# Reading an antibody interface on a DUF6894 protein

The surface this antibody Fv covers on the DUF6894 domain-containing protein from Methylobacterium spans a helix, neighbouring strands and acid-rich loops, mixing charged and hydrophobic side chains. Every structure and every effect on binding described here is computed, not measured.

Target sequence: MPHYFFDIHDHELSHQDDEGSEWPDTTSAQSQGRRLLADIARDEASRYDPLHLSVSIRDAQRRVVATCALSLASTPVG

Starting design: VH: QVQLVQSGAEVKKPGASVKVSCKAFGYTFTKYDIHWVRQAPGQGLEWVGWINPKDGDTNYAQKFQGRVTMTRDTSISTAYMELSRLRSDDTAVYYCARYTGLILGLDIWGQGTMVTVSS VL: DIQMTQSPSSVSASVGDRVTIACRASESIRYRLNWYQQRPGKAPQLLIYAAFLKQSGVPSRFSGSGSGTDFTLTINSLQPEDFATYYCQQSYRSPFTFGGGTKLEIK

Here is the predicted structure of the unmutated complex.
């Protein structure tokens, strides 16, 4: 099963995934990356405005094959 | 080296209070929550609460509400947990541990502080 | 409070065996499940976070899986140094409760 690495970033912290995990294909790994971002955003959305999150997905050769990003900002009306 | 260093063992009588310190090294203290976890002899891990060192906000397990106070001193990168009205079943090793907001769990643990409550 | 139930409470296994430890949450915690290893007399060490991501330096024989309520830690080729107690913990909603632990004994 192909091996992927999930590197996660917000505006203060960076986490490099040194060990990786196995996923059937890049599409599956990318779907998991989106789920991770959503889970992180749930906790961080009340603590940061704006919120910028990303995950970079690397393959077994350590090359970035997909990225997912999430940005959230509040704009006062009036 | 990133590490958390705790104060030494304590022996207390029932009804007393204890205050355990947890000093952070090698990282920016205010960027990570500090959790406190205890373990009675021969038993499992029990979550006590957390403190956000940036603003001092806290969250305690209901079992400890009214008896535990978590504080910090950002000038010396140190977190504290104080437990009052001690009783014999508070005898445990008390750990501090660092939590990261990137869903990374409790990645750095202190060495633990044994607190013994005996008459 | 979210109850975390580990099974088995203890297991004896031989070097080279595949060992599976289960953790069940009383309600969905999505992927907010961590695994810790605690050797006798030592502080716990993080093995797995986000149900499936490995902490740096954790051997390839360890893996985590699951989502929602049912989670598994697997050791694919048990080594003598794996003698320890293993704990799951949810980080979905305070209080961030631990499972009761699984003591792994090597024969």
């Amino acid at each position: 099963m192909p091996h992927y690495f999930f590197d996660i970033h917000d505006h203060e912290l960076s986490h490099q995934d040194d060990e990786g995990s196995e996923w059937p294909d890049t599409t599956s790994a990318q779907s998991q990356g989106r789920r991770l971002l959503a889970d992180i955003a749930r906790d961080e959305a009340s603590r940061y405005d704006p919120l910028h999150l990303s995950v970079s997905i690397r393959d077994a050769q350590r090359r970035v094959v997909a990225t997912c990003a999430l940005s959230l900002a509040s704009t006062p009306v009036g | 080296q990133v590490q958390l260093v705790q104060s030494g063992a304590e022996v207390k009588k029932p009804g007393a209070s204890v205050k355990v310190s947890c000093k952070a090294f090698g990282y920016t203290f205010t960027k990570y929550d500090i959790h406190w976890v205890r373990q009675a002899p021969g038993q499992g891990l029990e979550w006590v609460g957390w403190i956000n060192p940036k603003d001092g906000d806290t969250n305690y397990a209901q079992k400890f509400q009214g008896r535990v106070t978590m504080t910090r001193d950002t000038s010396i990168s140190t977190a504290y947990m104080e437990l009052s009205r001690l009783r014999s079943d508070d005898t445990a090793v008390y750990y501090c541990a660092r939590y990261t907001g990137l869903i990374l769990g409790l990645d750095i643990w202190g060495q633990g502080t044994m607190v013994t409550v005996s008459s | 409070d979210i109850q975390m139930t580990q099974s088995p409470s203890s297991v004896s296994a031989s070097v080279g065996d595949r060992v599976t430890i289960a953790c069940r949450a009383s309600e969905s915690i999505r992927y907010r499940l961590n695994w810790y290893q605690q050797r006798p007399g030592k502080a716990p060490q993080l093995l797995i976070y986000a149900a499936f991501l490995k902490q740096s330096g954790v051997p390839s024989r360890f893996s985590g899986s699951g989502s929602g309520t049912d989670f598994t830690l697997t050791i694919n080729s048990l080594q003598p140094e794996d003698f320890a107690t293993y704990y799951c913990q949810q980080s979905y909603r305070s209080p961030f409760t631990f499972g009761g632990g699984t003591k792994l004994e090597i024969k």

Numbering is sequential along each chain. Binder residues are marked heavy or light; all others belong to the target. Each step modifies the running best, initially the starting design.

## Heavy L102H

Would heavy L102H be considered an affinity-maturing replacement?

No, predicted affinity erodes sharply. The leucine, in CDR-H3, nestles against target I8, D10, L13 and S14. Histidine may be too polar or rigid here, but the variant cannot be placed reliably, so its contacts are unknown.

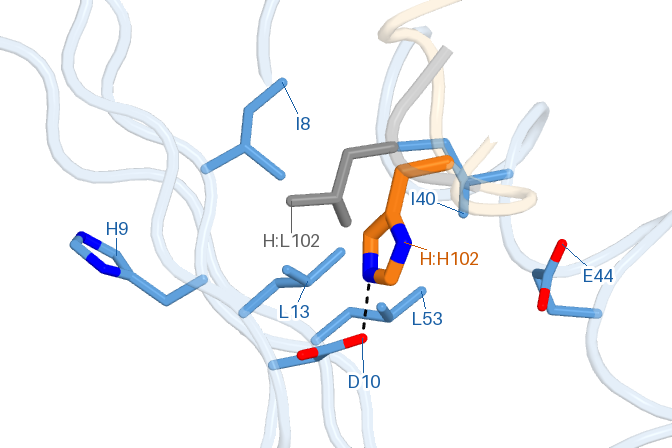
Heavy L102H near target I8, D10 and L13, with the old side chain gray, the new one orange and target residues blue. These views use one predicted model apiece and draw its polar contacts as dashes; some don't hold up in repeat predictions, and the text doesn't count them.

## Heavy L104Y and light L53V

Do heavy L104Y and light L53V make the binder stickier?

No, it is predicted to be far less sticky. The leucines rest against target H15 and F6, respectively. With no dependable model of the new complex, neither replacement can be singled out.

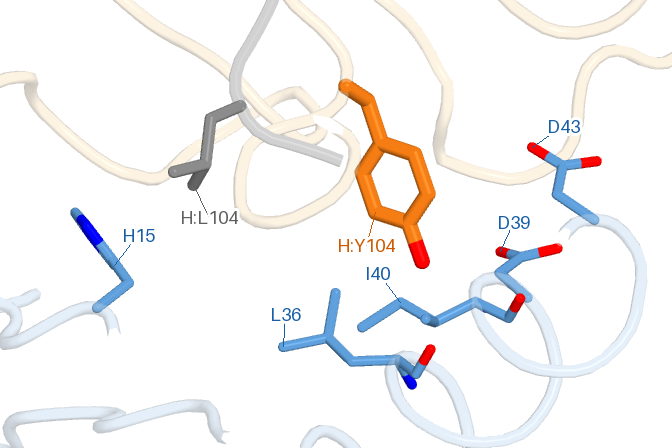
Heavy L104Y, laid onto the earlier design's pose, near target H15, D39 and I40.

## Heavy Y32Q and D33T

Is it true, as a colleague thinks, that heavy Y32Q with D33T binds more poorly than the running best?

Yes, predicted binding weakens. In CDR-H1, glutamine only grazes target L13, where tyrosine packed, and threonine gives up aspartate's salt bridge to R47. Either loss could contribute.

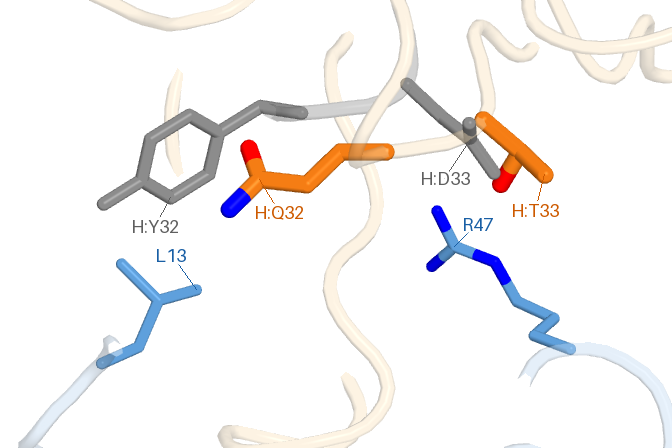
Heavy Y32Q and D33T beside target L13 and R47.

## Light R30G

Does light R30G push affinity up or down?

Neither, the prediction suggests. Glycine removes a CDR-L1 positive charge near target R42 and merely brushes D39. Any relief of repulsion may be offset as heavy K31 and K54 lose their bonds to E12. The replacement is not kept.

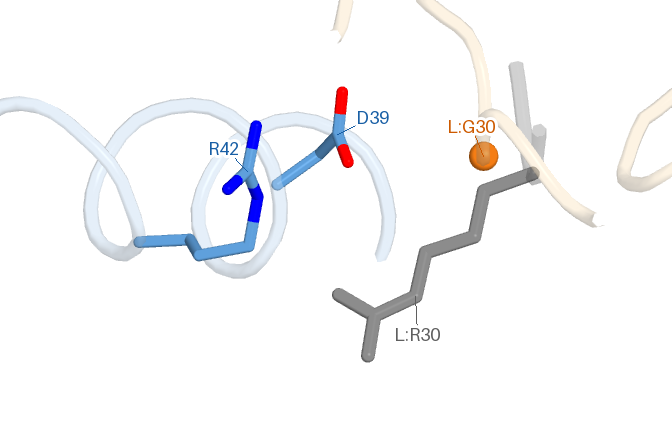
Light R30G beside target D39 and R42.

## Heavy K54Y and L102S

How do heavy K54Y and L102S affect recognition of the target?

Predicted recognition suffers greatly. Tyrosine forfeits the CDR-H2 salt bridge to target E12, while serine trades leucine's packing around I8 and L13 for glancing contact with D10, I40 and E44. Lost hydrophobic burial is a plausible cause, though the two effects cannot be separated.

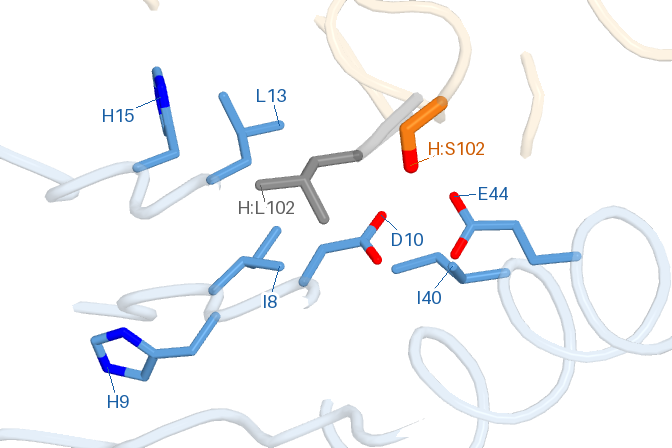
Heavy L102S near target I8, D10, L13 and I40.

## Light Y92D

Would light Y92D mature affinity?

No, computed affinity falls. The CDR-L3 tyrosine lies against target R42 and hydrogen-bonds to it through both backbone and side chain. Aspartate offers a complementary charge yet makes no lasting contact, suggesting that tyrosine's reach and surface matter more.

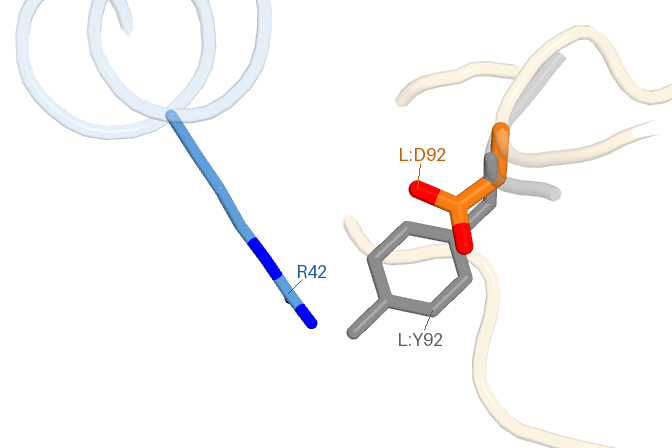
Light Y92D beside target R42.

## Heavy N52E and light R30H

Do heavy N52E and light R30H make the binder stickier?

No, it is modelled as about equally sticky. Glutamate turns a faint contact with target R47 into a salt bridge, and histidine, skimming D39, removes the like charge near R42. The contacts do not explain why this brings no gain, and neither replacement is kept.

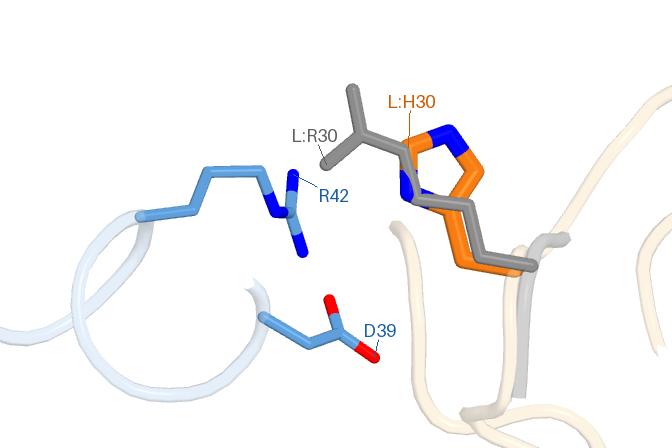
Light R30H beside target D39 and R42.

## Heavy L102T

Does heavy L102T bind more poorly than the running best, as a colleague suspects?

Yes, it is expected to bind less well. Threonine retains packing with target I8 and hydrogen-bonds to D10, but loses L13 and S14. A new polar bond apparently cannot make up for leucine's broader coverage.

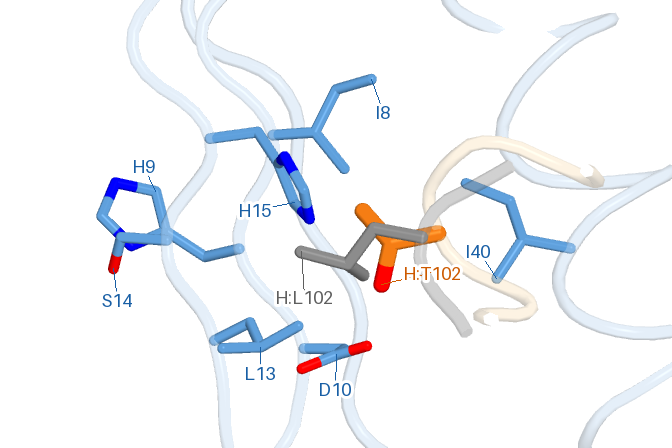
Heavy L102T among target I8, D10, L13 and S14.

## Heavy K54N and light R32N

What do heavy K54N and light R32N do to recognition?

It suffers badly in the prediction. The lysine formed a salt bridge with target E12; the arginine formed one with D43 and bonded to the D39 backbone. Removing both positive charges may hurt on this acidic surface, but no trustworthy pose emerges to check this.

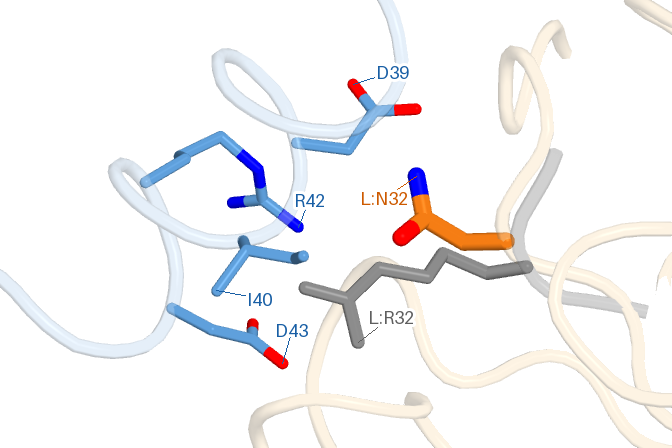
Light R32N near target D39, R42 and D43.

## Light Y31L

Would light Y31L count as affinity maturation?

Yes, predicted affinity rises, and this becomes the running best. The CDR-L1 tyrosine touched target Q32 and R35, hydrogen-bonding to the former. Leucine packs against R35 and L36 and makes a backbone hydrogen bond to D39. A snugger fit on the helix seems to outweigh the heavy chain's lost salt bridges to E12 and R47.

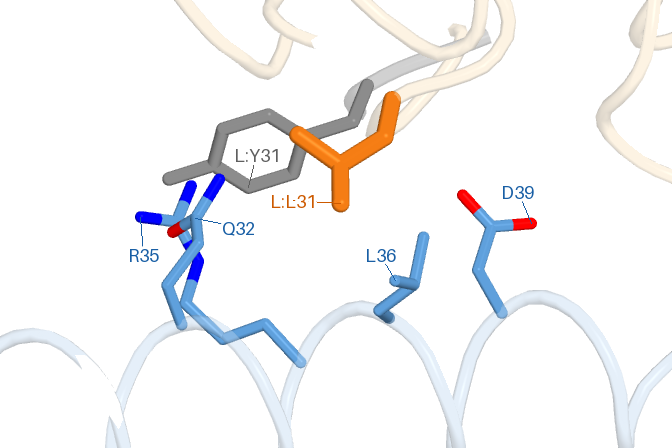
Light Y31L beside target Q32, R35, L36 and D39.

## Light R32Y

Does light R32Y make the binder stickier?

No, it is computed to be much less sticky. Tyrosine packs and hydrogen-bonds along target D39, R42 and D43, but arginine's salt bridges to D39 and D43 disappear, and heavy I103 leaves I40. The bulky ring may disturb the surrounding fit.

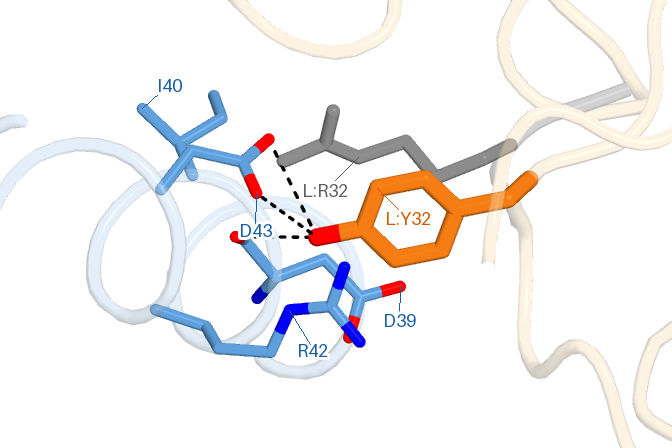
Light R32Y near target D39, I40, R42 and D43.

## Light R32A

A colleague expects light R32A to bind more poorly than the running best. Does it?

No, predicted binding is comparable, and arginine stays. Alanine loses the same salt bridges and scarcely reaches target D39. This suggests that tyrosine's penalty comes more from shape than from lost charge.

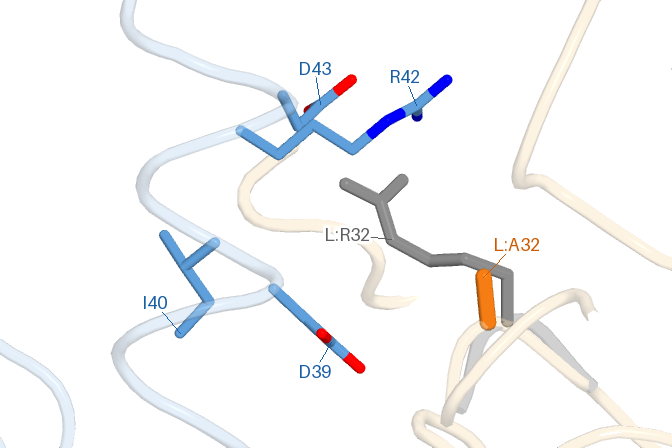
Light R32A near target D39, R42 and D43.

## Light K54H

Which way does light K54H move affinity?

Down, by prediction. Both residues lean on target E19 from CDR-L2, but with histidine, light S56 and G57 lose their hydrogen bonds to D18 and E19. The cost probably arises through these neighbours.

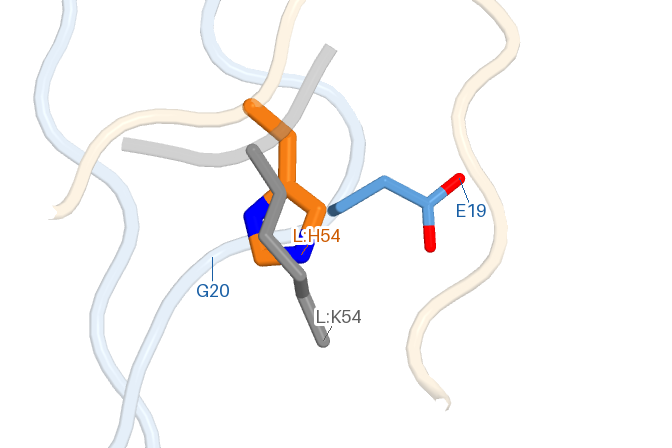
Light K54H beside target E19 and G20.

## Heavy T100F

How does heavy T100F change recognition of the target?

Predicted recognition improves greatly, and the replacement joins the running best. Threonine had no stable contact, whereas phenylalanine reaches from CDR-H3 to target L13 and H15, probably burying more of that loop. The salt bridge from heavy D33 to R47 also returns, although heavy I103 and L104 lose some packing.

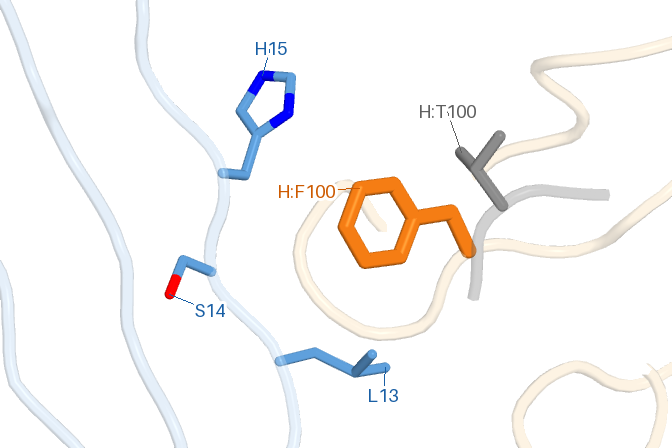
Heavy T100F beside target L13, S14 and H15.

## Light F52N

Is light F52N an affinity-maturing replacement?

No, modelled affinity erodes. The CDR-L2 phenylalanine covers target F6, W23 and Q32. Asparagine keeps W23 and hydrogen-bonds to Q32 but loses F6, suggesting that this aromatic patch prefers a large nonpolar partner.

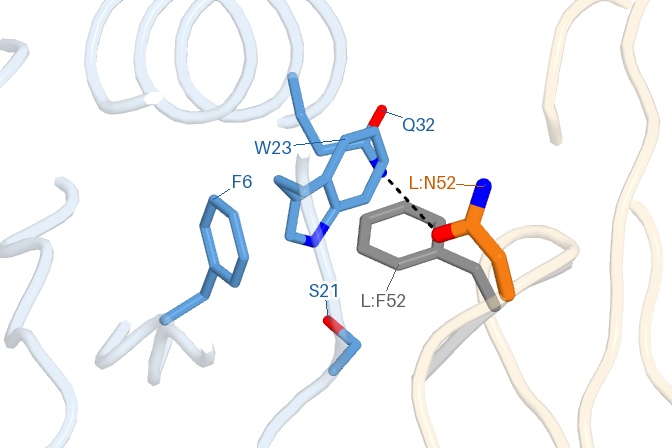
Light F52N near target F6, W23 and Q32.

## Heavy G101V and light L53F

Do heavy G101V and light L53F make the binder stickier?

Yes, it is predicted to be stickier, and both are kept. Valine rests against target E44, where glycine only grazed I40. Phenylalanine extends leucine's contact with F6 to W23 and L36, while light F52 leaves F6. Both add packing, so neither earns sole credit.

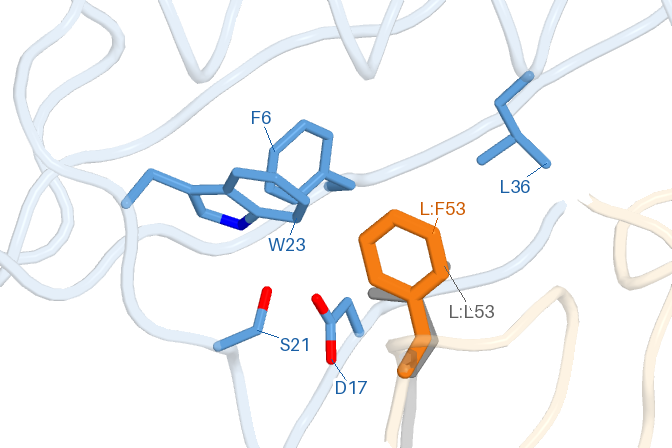
Light L53F near target F6, W23 and L36.

## The resulting design

The overall best carries heavy T100F and G101V with light Y31L and L53F. It is predicted to bind far better than the start, with a confidently modelled interface.

Final design: VH: QVQLVQSGAEVKKPGASVKVSCKAFGYTFTKYDIHWVRQAPGQGLEWVGWINPKDGDTNYAQKFQGRVTMTRDTSISTAYMELSRLRSDDTAVYYCARYFVLILGLDIWGQGTMVTVSS VL: DIQMTQSPSSVSASVGDRVTIACRASESIRLRLNWYQQRPGKAPQLLIYAAFFKQSGVPSRFSGSGSGTDFTLTINSLQPEDFATYYCQQSYRSPFTFGGGTKLEIK

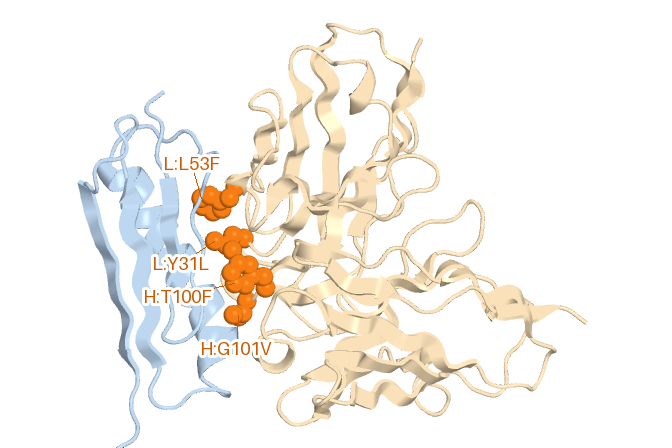
The final complex, with the target pale blue, the binder pale orange and side chains that differ from the start as orange spheres.

## What this target wants

The predictions favor hydrophobic coverage in three places: heavy F100 and L102 on the target loop around L13 and H15, light L31 on the helix at R35 and L36, and aromatic rings at light 52 and 53 over F6 and W23. The ring at light 53 is supported only together with heavy V101.

Around these, they favor retaining light Y92 against R42, light K54 beside E19, and the heavy Y32 and D33 pair facing L13 and R47. Individual salt bridges seem less decisive, since light 32 accepts arginine or alanine. They argue against tyrosine there, against polar replacements at heavy 102 or light 52, and against assuming that an extra hydrogen bond or charge pair will strengthen binding.